# Nanobody mutations against a corrinoid adenosyltransferase

Target, corrinoid adenosyltransferase from the Microgenomates group: MSIYTKTGDKGMTSIFGGKRVPKSAIQIEAIGAVDEASSFLGFALGAEVDKTTRKRLSDIQHDLYQLMGYLAGVKLQDKELMARVSFLEKEIDCMEKALPKLTRFILPQGSEASVRLHLARVAVRRAERQVVHFLKNSQEKLAGSATILQYLNRLSDYLFVLARTFNRGEKIT

Starting nanobody, numbered sequentially along the chain: QVQLVESGGGLVQAGGSLRLSCAASGSVFDILVMGWYRQAPGKQRELVAAIINERRIVYADSVKGRFTLSRDNAKNTVYLQMNSLKPEDTAVYYCNVYIGSEYWGQGTQVTVSS

Predicted complex (target, then binder):
């Protein structure tokens, strides 16, 4: 898989002031940020987590692999990705229904699993920003691009709520 | 696809105890949440206790220290030990299970006489 275009001038972004920036550099940064987020999920899998959580995090790593493919130019099936967004939303709703309501910020600390999930969460938030940057600098309309951002945003929410379930209570600020 | 079998309700005097049980069967795997809600006449259904991820246990403030939730993972069964029962605990108790979708039991009546 080539990260770079075959035609340098056709693959360059135009910027104000006449200076050119390689489009492949922005693309590589976005893919790398998603890859980093997946690696932090792998780090969370190294902690003591229940069987259900293991399956969820593995499924999410597969989702992120597909997203890296999409960012590299592979056509992603929008309906399948939307189903994954809906799944995360339902899981969040289910967990939050049972969890104590939050009225204040909480500290990202607690059990080993919780801390590692928070690291993955902030890596996902960073990946979202890099993907926004890439998509805004692309002149091509990528099918499903809005869905990719919805997925990453929802994933960070999911990891936040999941991290809470690995603590016995909240550390309020 | 999922069946919930509830048991253990009934009539008890204030200060007494009951133990509720809810067994999930059928296509049961990847259970995210198991627990109990209750609904008194004229009131909204409220959480009593739940276990999330086989790990985080949450109790309503009104039952903390009196009720104990436990789970037998091999049997996919959740138990609610209800001690020091009060007339205010009188309600229909519903088993609640999430396995990709939300499932509810038929409900079991708990009546605490004064």
């Amino acid at each position: 898989m080539s990260i770079y275009t075959k035609t340098g001038d056709k693959g360059m972004t135009s910027i104000f002031g006449g200076k050119r920036v390689p489009k492949s550099a922005i693309q590589i940064e976005a893919i790398g940020a998603v890859d980093e987020a997946s690696s932090f999920l792998g780090f969370a899998l190294g902690a003591e987590v229940d069987k259900t959580t293991r399956k969820r995090l593995s499924d999410i790593q597969h989702d992120l692999y597909q997203l890296m493919g999409y960012l590299a130019g592979v056509k992603l099936q929008d309906k399948e990705l939307m189903a994954r967004v809906s799944f995360l939303e339902k899981e969040i709703d289910c967990m939050e229904k049972a969890l104590p309501k939050l009225t204040r910020f909480i500290l990202p600390q607690g059990s080993e699993a919780s801390v590692r999930l928070h690291l993955a969460r902030v890596a996902v938030r960073r990946a979202e920003r890099q993907v926004v940057h890439f998509l805004k600098n692309s002149q091509e309309k990528l099918a499903g691009s809005a869905t990719i951002l919805q997925y990453l945003n929802r994933l960070s929410d999911y990891l936040f709520v999941l991290a809470r379930t690995f603590n016995r209570g909240e550390k309020i600020t | 696809q999922v069946q919930l079998v509830e048991s253990g309700g009934g009539l008890v005097q204030a200060g007494g105890s009951l133990r509720l049980s809810c067994a999930a069967s059928g296509s049961v795997f990847d259970i995210l949440v198991m627990g109990w809600y209750r609904q008194a006449p004229g009131k909204q259904r409220e959480l009593v206790a739940a276990i999330i991820n086989e790990r985080r246990i949450v109790y309503a403030d009104s039952v903390k220290g009196r009720f104990t939730l436990s789970r037998d993972n091999a049997k996919n069964t959740v138990y609610l030990q209800m001690n020091s029962l009060k007339p205010e605990d009188t309600a229909v108790y519903y088993c609640n299970v999430y396995i990709g979708s939300e499932y509810w039991g038929q409900g079991t009546q708990v009546t605490v006489s004064s």

All structures and binding effects were computed, and confirming them would take experiments.

## p.Leu32Ala and p.Arg55Ser

In the starting nanobody, Leu32 (CDR1) rested against target Glu91, Cys94 and Met95, and Arg55 (CDR2) against target Phe166. Shortening both was predicted to weaken binding greatly. No reliable pose emerged, possibly because the smaller side chains covered too little surface.

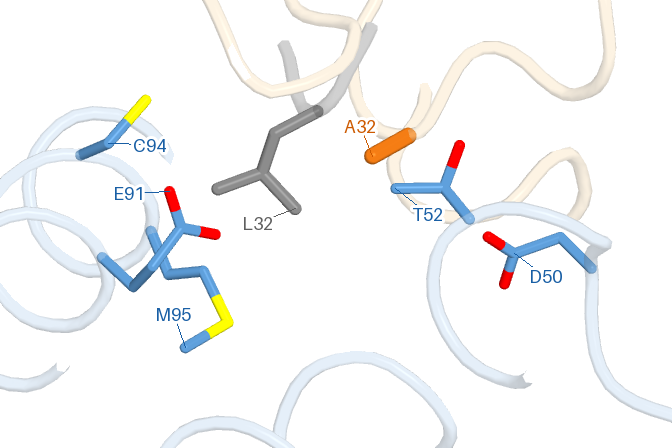
p.Leu32Ala near target Glu91, Cys94 and Met95, with the old side chain gray, the new one orange and target residues blue. The close-ups each come from a single predicted structure, whose polar contacts are dashed; the text goes by what most predictions agree on, which may be fewer bonds.

## p.Ile52Leu and p.Asn53Leu

In CDR2, Ile52 contacted target Met95, Ala98, Leu99 and Thr165, while Asn53 touched target Asp50 and hydrogen-bonded to Thr165. Predicted affinity fell, and the pose was uncertain. Leucine's side chain cannot supply that hydrogen bond, although either mutation could have been responsible.

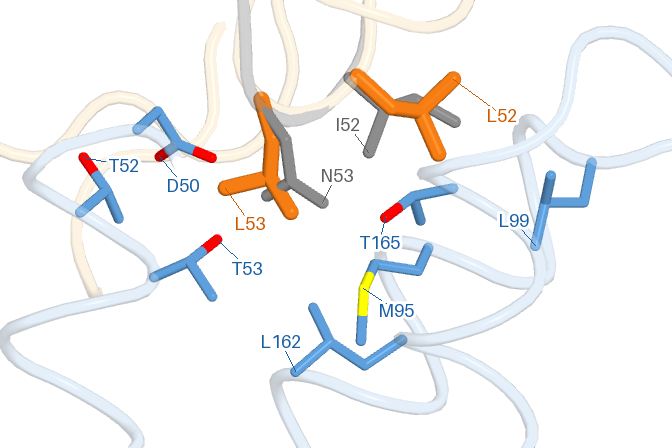
p.Ile52Leu and p.Asn53Leu near target Asp50, Met95, Leu99 and Thr165.

## p.Asp30Asn and p.Arg55Tyr

Asp30 (CDR1) lay against target Lys55, and Arg55 against target Phe166. The pair was predicted to strengthen binding and became the working design, the basis for further mutation. Asn30 only grazed target Thr52, Lys55 and Arg56, whereas Tyr55 met target Phe166 and Asn167. An aromatic ring plausibly suited Phe166, but the mutations were not tested separately.

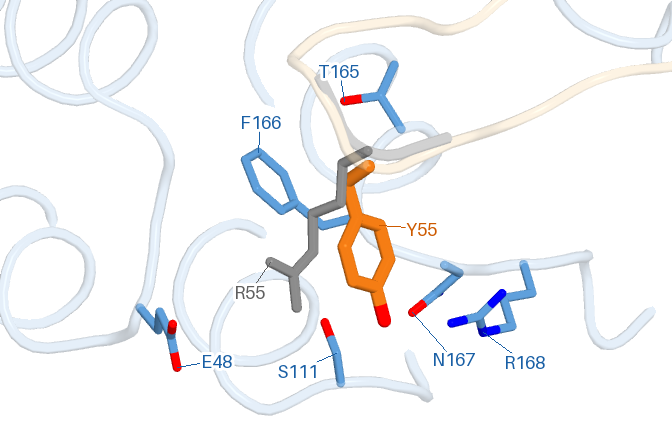
p.Arg55Tyr near target Phe166, Asn167 and Arg168.

## p.Arg56Pro and p.Tyr98Ile

Binder Arg56 (CDR2) lay along target Leu99, Thr165 and Arg168. Despite the like charge of target Arg164, it hydrogen-bonded to the backbone there and at Asn167, and formed a salt bridge with target Glu170. Binder Tyr98 (CDR3) touched target Glu91 and Cys94. Predicted affinity fell sharply, with no dependable pose. Losing the arginine's polar network was a likely contributor.

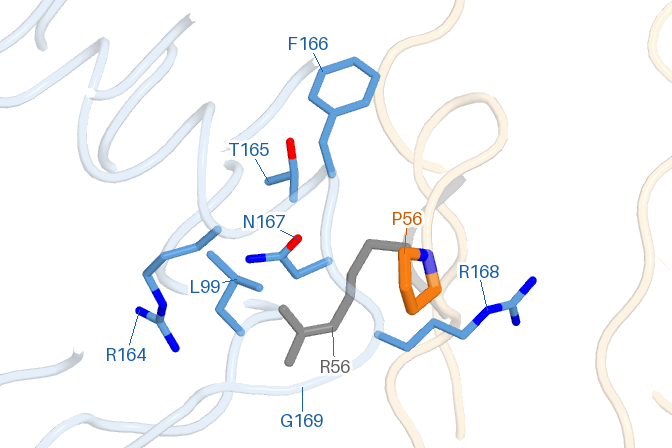
p.Arg56Pro overlaid on the earlier pose, near target Arg164, Thr165 and Asn167.

## p.Ile31Lys

Binder Ile31 (CDR1) only brushed target Thr52. Lysine here was predicted to weaken binding severely, and the complex could not be modelled with confidence. So marginal a contact did not explain the loss.

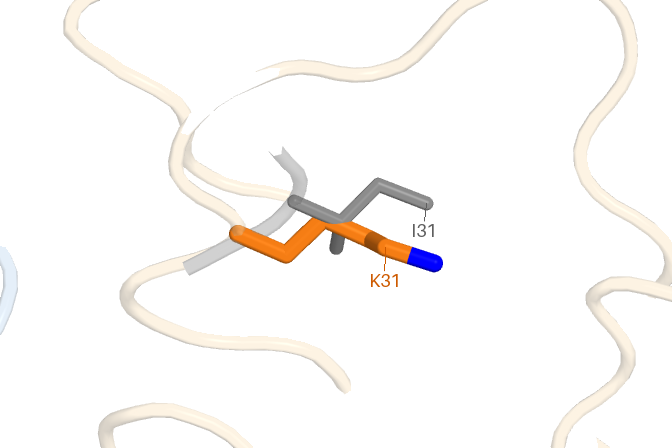
p.Ile31Lys overlaid on the earlier pose, with no target residue close enough to draw.

## p.Arg56Tyr and p.Tyr98Phe

This variant exchanged binder Arg56, which bridged to target Glu170, and removed the hydroxyl of Tyr98, beside target Glu91 and Cys94. A large fall in predicted affinity followed, without a credible pose. Like proline, tyrosine lacks the charge for the salt bridge, though the mutation at 98 may also have mattered.

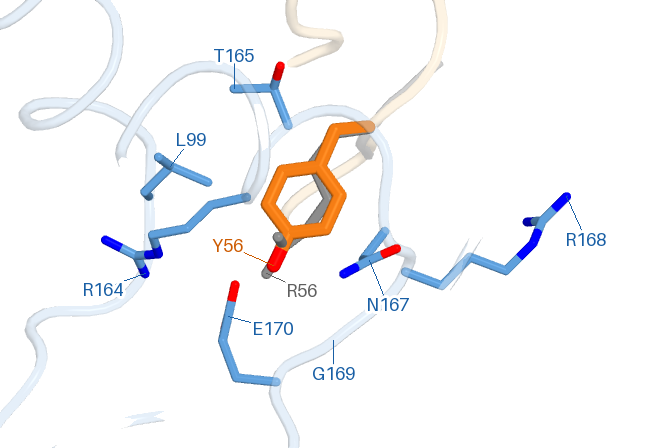
p.Arg56Tyr overlaid on the earlier pose, near target Arg164, Asn167 and Glu170.

## p.Tyr55Arg and p.Tyr98Trp

Binder Tyr55 contacted target Phe166 and Asn167, and Tyr98 contacted target Glu91 and Cys94. Restoring arginine while enlarging the CDR3 ring was predicted to weaken binding substantially. The pose was unresolved, so lost packing at 55 and crowding at 98 both remained possible causes.

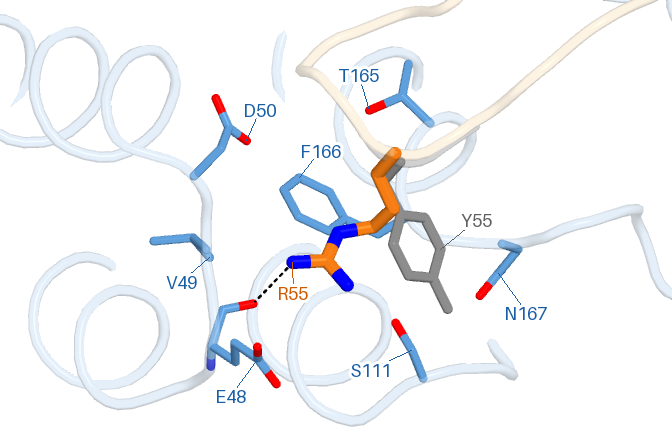
p.Tyr55Arg near target Thr165, Phe166 and Asn167.

## p.Leu32Val

In the working design, Leu32 touched only target Met95. Predicted affinity rose with valine, which was carried forward. Val32 reached target Cys94 as well as Met95, although binder Val58 lost contact with target Leu99. A compact hydrophobic side chain apparently fitted this helix face better than leucine.

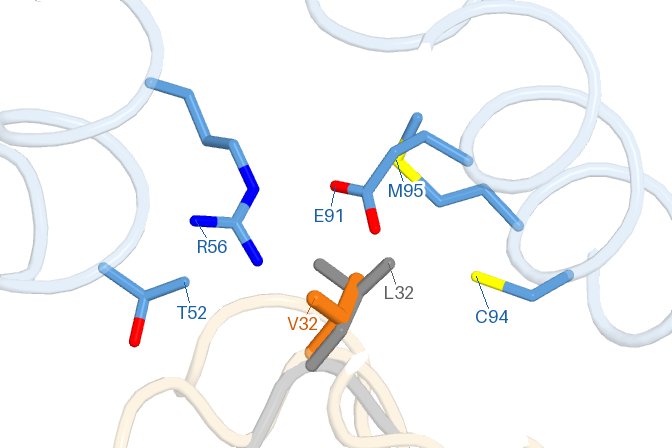
p.Leu32Val near target Glu91, Cys94 and Met95.

## p.Val32Pro and p.Tyr55Arg

Binder Val32 sat against target Cys94 and Met95. Tyr55 spanned target Phe166 to Arg168, with a backbone hydrogen bond to the latter. Together the mutations were predicted to weaken binding greatly, leaving no trustworthy pose. Proline may have distorted CDR1, and arginine again removed the ring beside Phe166.

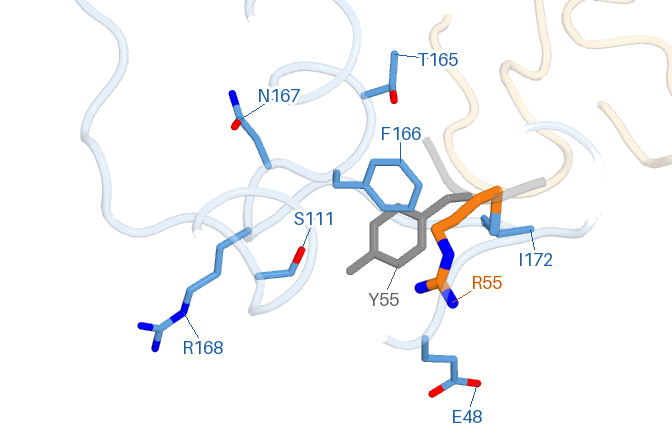
p.Tyr55Arg near target Phe166, Asn167 and Arg168.

## p.Val58Thr and p.Ile99Thr

Binder Val58 (CDR2) touched target Pro100, while Ile99 (CDR3) had no consistent target contact. Predicted affinity rose sharply, and this variant became the working design. Thr58 hydrogen-bonded to the backbone of target Ala98 and contacted Leu99, and Thr99 made a backbone hydrogen bond to target Arg56.

Binder Val32 and Val33 left target Cys94, while Val33 gained target Met95 and Tyr98 gained target Lys90 and Glu91. Threonine adds a hydroxyl to a valine-like shape, which probably suited the backbone at this helix end, but either mutation could have driven the gain.

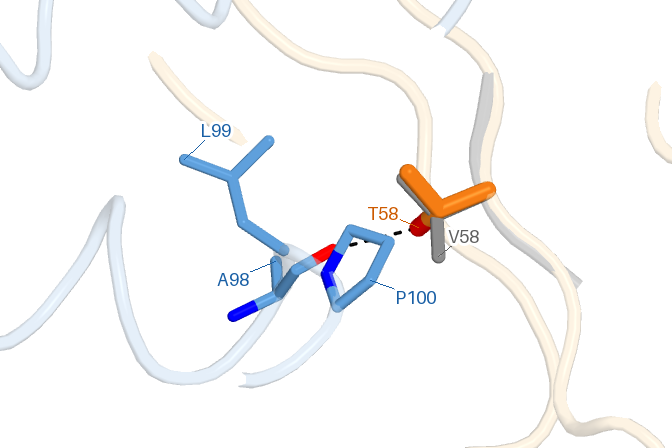
p.Val58Thr near target Ala98, Leu99 and Pro100.

## p.Val32Ile and p.Ile52Leu

Binder Val32 and Ile52 both contacted target Met95, with Ile52 also meeting Ala98, Leu99 and Thr165. These conservative mutations were predicted to weaken binding markedly. No convincing pose was found, suggesting that the patch was sensitive to side-chain shape as well as hydrophobicity.

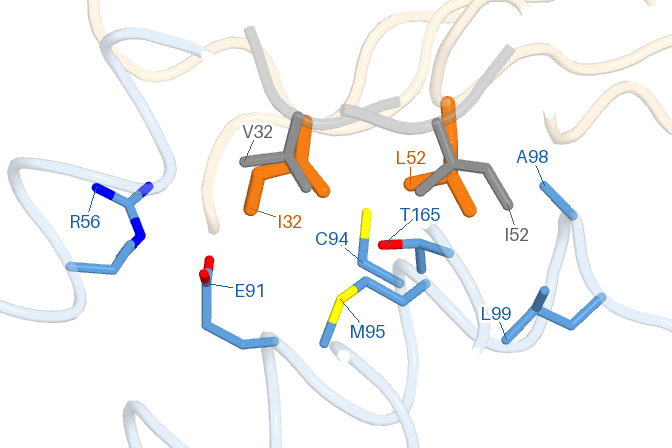
p.Ile52Leu and p.Val32Ile near target Met95, Ala98, Leu99 and Thr165.

## p.Ile52Leu and p.Thr58Val

Binder Ile52 covered the patch around target Met95, and Thr58 bonded to the backbone of target Ala98. Predicted affinity fell steeply. Leu52 kept the same partners, but Val58 merely rested on target Ala98 and Pro100. Binder Asn53 also lost target Phe166, and Tyr55 and Arg56 no longer packed against target Arg168. The missing hydroxyl was a plausible cause, although Leu52 may have shifted the loop.

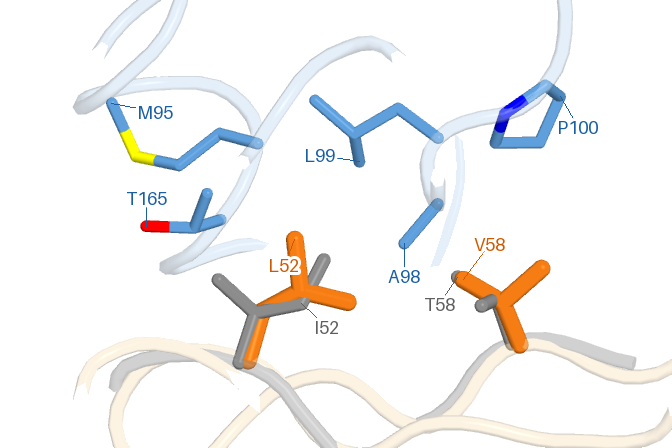
p.Ile52Leu and p.Thr58Val near target Met95, Ala98, Leu99 and Pro100.

## p.Asn53Met

Binder Asn53 hydrogen-bonded to target Thr53 and Thr165 and touched Phe166. Methionine was predicted to weaken binding greatly. It contacted target Thr52, Leu162, Thr165 and Phe166 without those hydrogen bonds, and binder Tyr98 lost target Lys90. Added nonpolar contact apparently could not replace an amide paired with threonines.

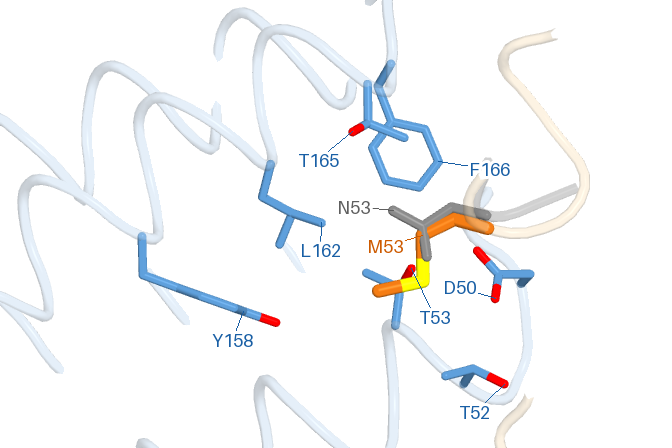
p.Asn53Met near target Thr53, Leu162, Thr165 and Phe166.

## p.Thr58Arg and p.Tyr98Glu

Binder Thr58 bonded to the target Ala98 backbone, while Tyr98 lay on target Lys90, Glu91 and Cys94 and hydrogen-bonded to Glu91. The fall in predicted affinity was large. Arg58 bonded instead to the target Leu99 backbone, and Glu98 kept Cys94 and formed a salt bridge with target Lys97. Binder Val32 and Val33 left target Met95 for Cys94 and Ala98, respectively, and framework Leu47 lost target Ala98. The new polar contacts seemingly did not offset the disrupted packing.

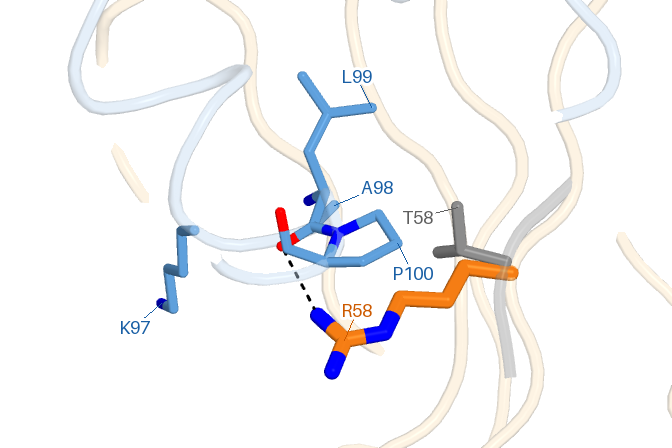
p.Thr58Arg near target Ala98, Leu99 and Pro100.

## p.Phe29Tyr and p.Val33His

In CDR1, Phe29 made only glancing contact with target Thr52, and Val33 rested on target Met95. This pair was predicted to weaken binding severely and gave no reliable pose. Histidine may have been too bulky and polar beside Met95, though its effect was not isolated.

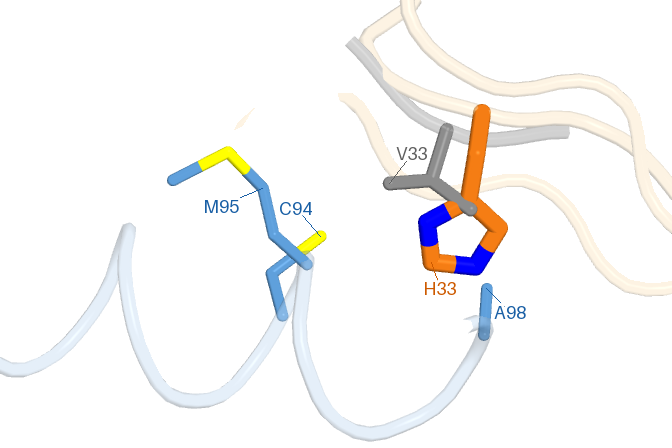
p.Val33His near target Cys94, Met95 and Ala98.

## p.Tyr55Leu and p.Gly100Ser

Binder Tyr55 lay along target Phe166 to Arg168, and Gly100 (CDR3) made a backbone hydrogen bond to target Lys90. Predicted affinity fell considerably. Leu55 retained only Phe166, while Ser100 lost the bond and just skimmed target Arg56, Phe87 and Lys90. Both the ring's reach and glycine's backbone freedom may have been needed.

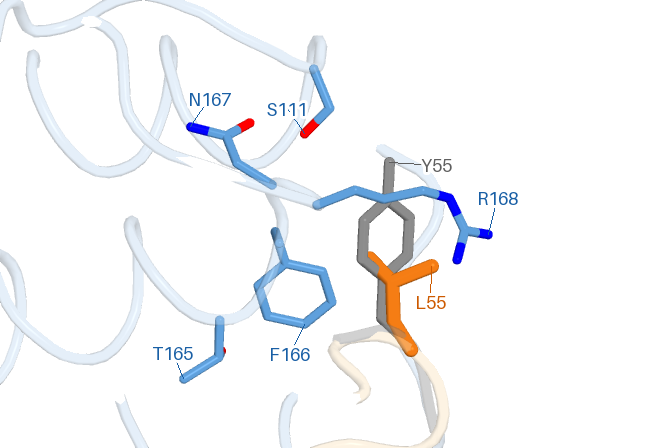
p.Tyr55Leu near target Phe166, Asn167 and Arg168.

## p.Val33Glu and p.Tyr55Ser

Binder Val33 contacted target Met95, and Tyr55 covered target Phe166 to Arg168. Replacing both was predicted to weaken binding greatly, and the pose became uncertain. A charge beside methionine and the loss of the ring were both plausible penalties.

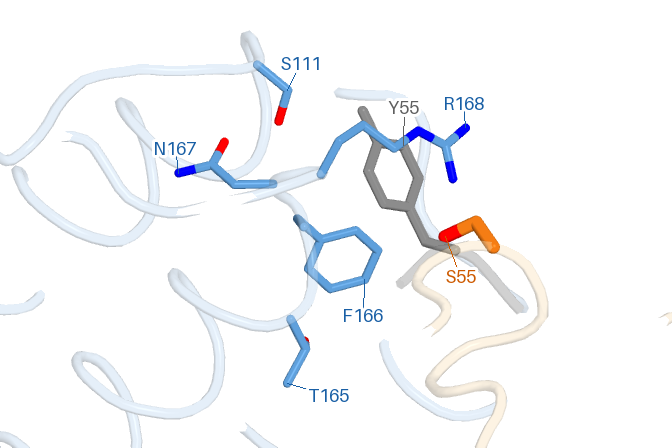
p.Tyr55Ser overlaid on the earlier pose, near target Phe166, Asn167 and Arg168.

## p.Asn53Lys and p.Glu54Asp

Binder Asn53 bonded to target Thr53 and Thr165, and Glu54 (CDR2) touched the like-charged target Asp50. Predicted affinity fell sharply. Lys53 contacted Asp50 and Phe166 and kept the Thr165 bond, but lost the one to Thr53. Asp54 had no stable contact, and binder Ile52 lost target Met95. Any relief of charge repulsion was probably outweighed by the poorer fit.

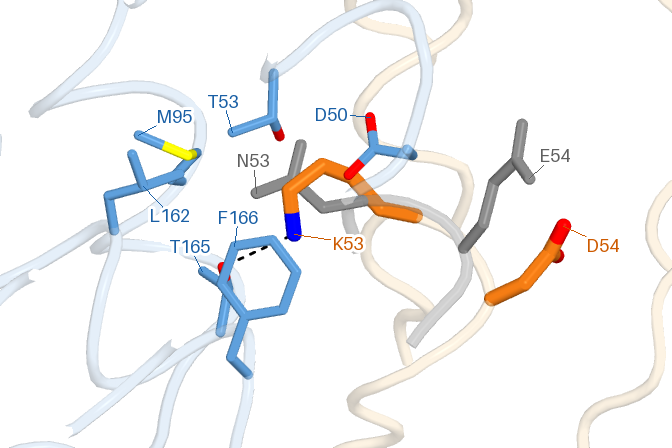
p.Asn53Lys and p.Glu54Asp near target Asp50, Thr53, Thr165 and Phe166.

## Final design and target preferences

The best design carried p.Asp30Asn, p.Leu32Val, p.Arg55Tyr, p.Val58Thr and p.Ile99Thr. Its interface was modelled confidently, and its predicted affinity was far above that of the starting nanobody.

Final sequence: QVQLVESGGGLVQAGGSLRLSCAASGSVFNIVVMGWYRQAPGKQRELVAAIINEYRITYADSVKGRFTLSRDNAKNTVYLQMNSLKPEDTAVYYCNVYTGSEYWGQGTQVTVSS

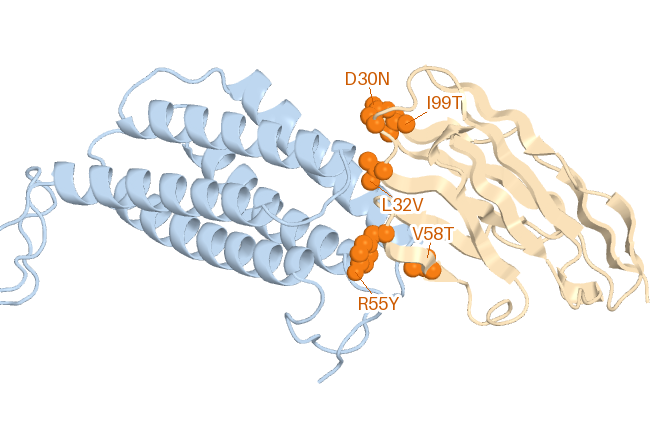
The final complex, with the target pale blue, the binder pale orange and side chains that differ from the start as orange spheres.

The predictions favored compact, branched hydrophobic residues against target Met95, Ala98 and Leu99, supplied by binder Val32, Val33 and Ile52, with support from framework Leu47. Elsewhere in CDR2, they favored an amide at 53 for target Thr53 and Thr165, an aromatic ring at 55 along target Phe166 to Arg168, arginine at 56 for target Glu170 and the nearby backbone, and a small hydroxyl side chain at 58 for the target Ala98 backbone. In CDR3, the favored design placed Tyr98 on target Lys90, Glu91 and Cys94, the backbones of Thr99 and Gly100 against target Arg56 and Lys90, and Glu102 opposite target Lys97.

The clearest mutations to avoid, each tested alone, were lysine at binder position 31 and methionine at 53. Evidence from paired mutations also disfavored leucine at 52, bulky or charged polar residues at 33, and replacement of binder Tyr55, Arg56, Thr58 or Tyr98.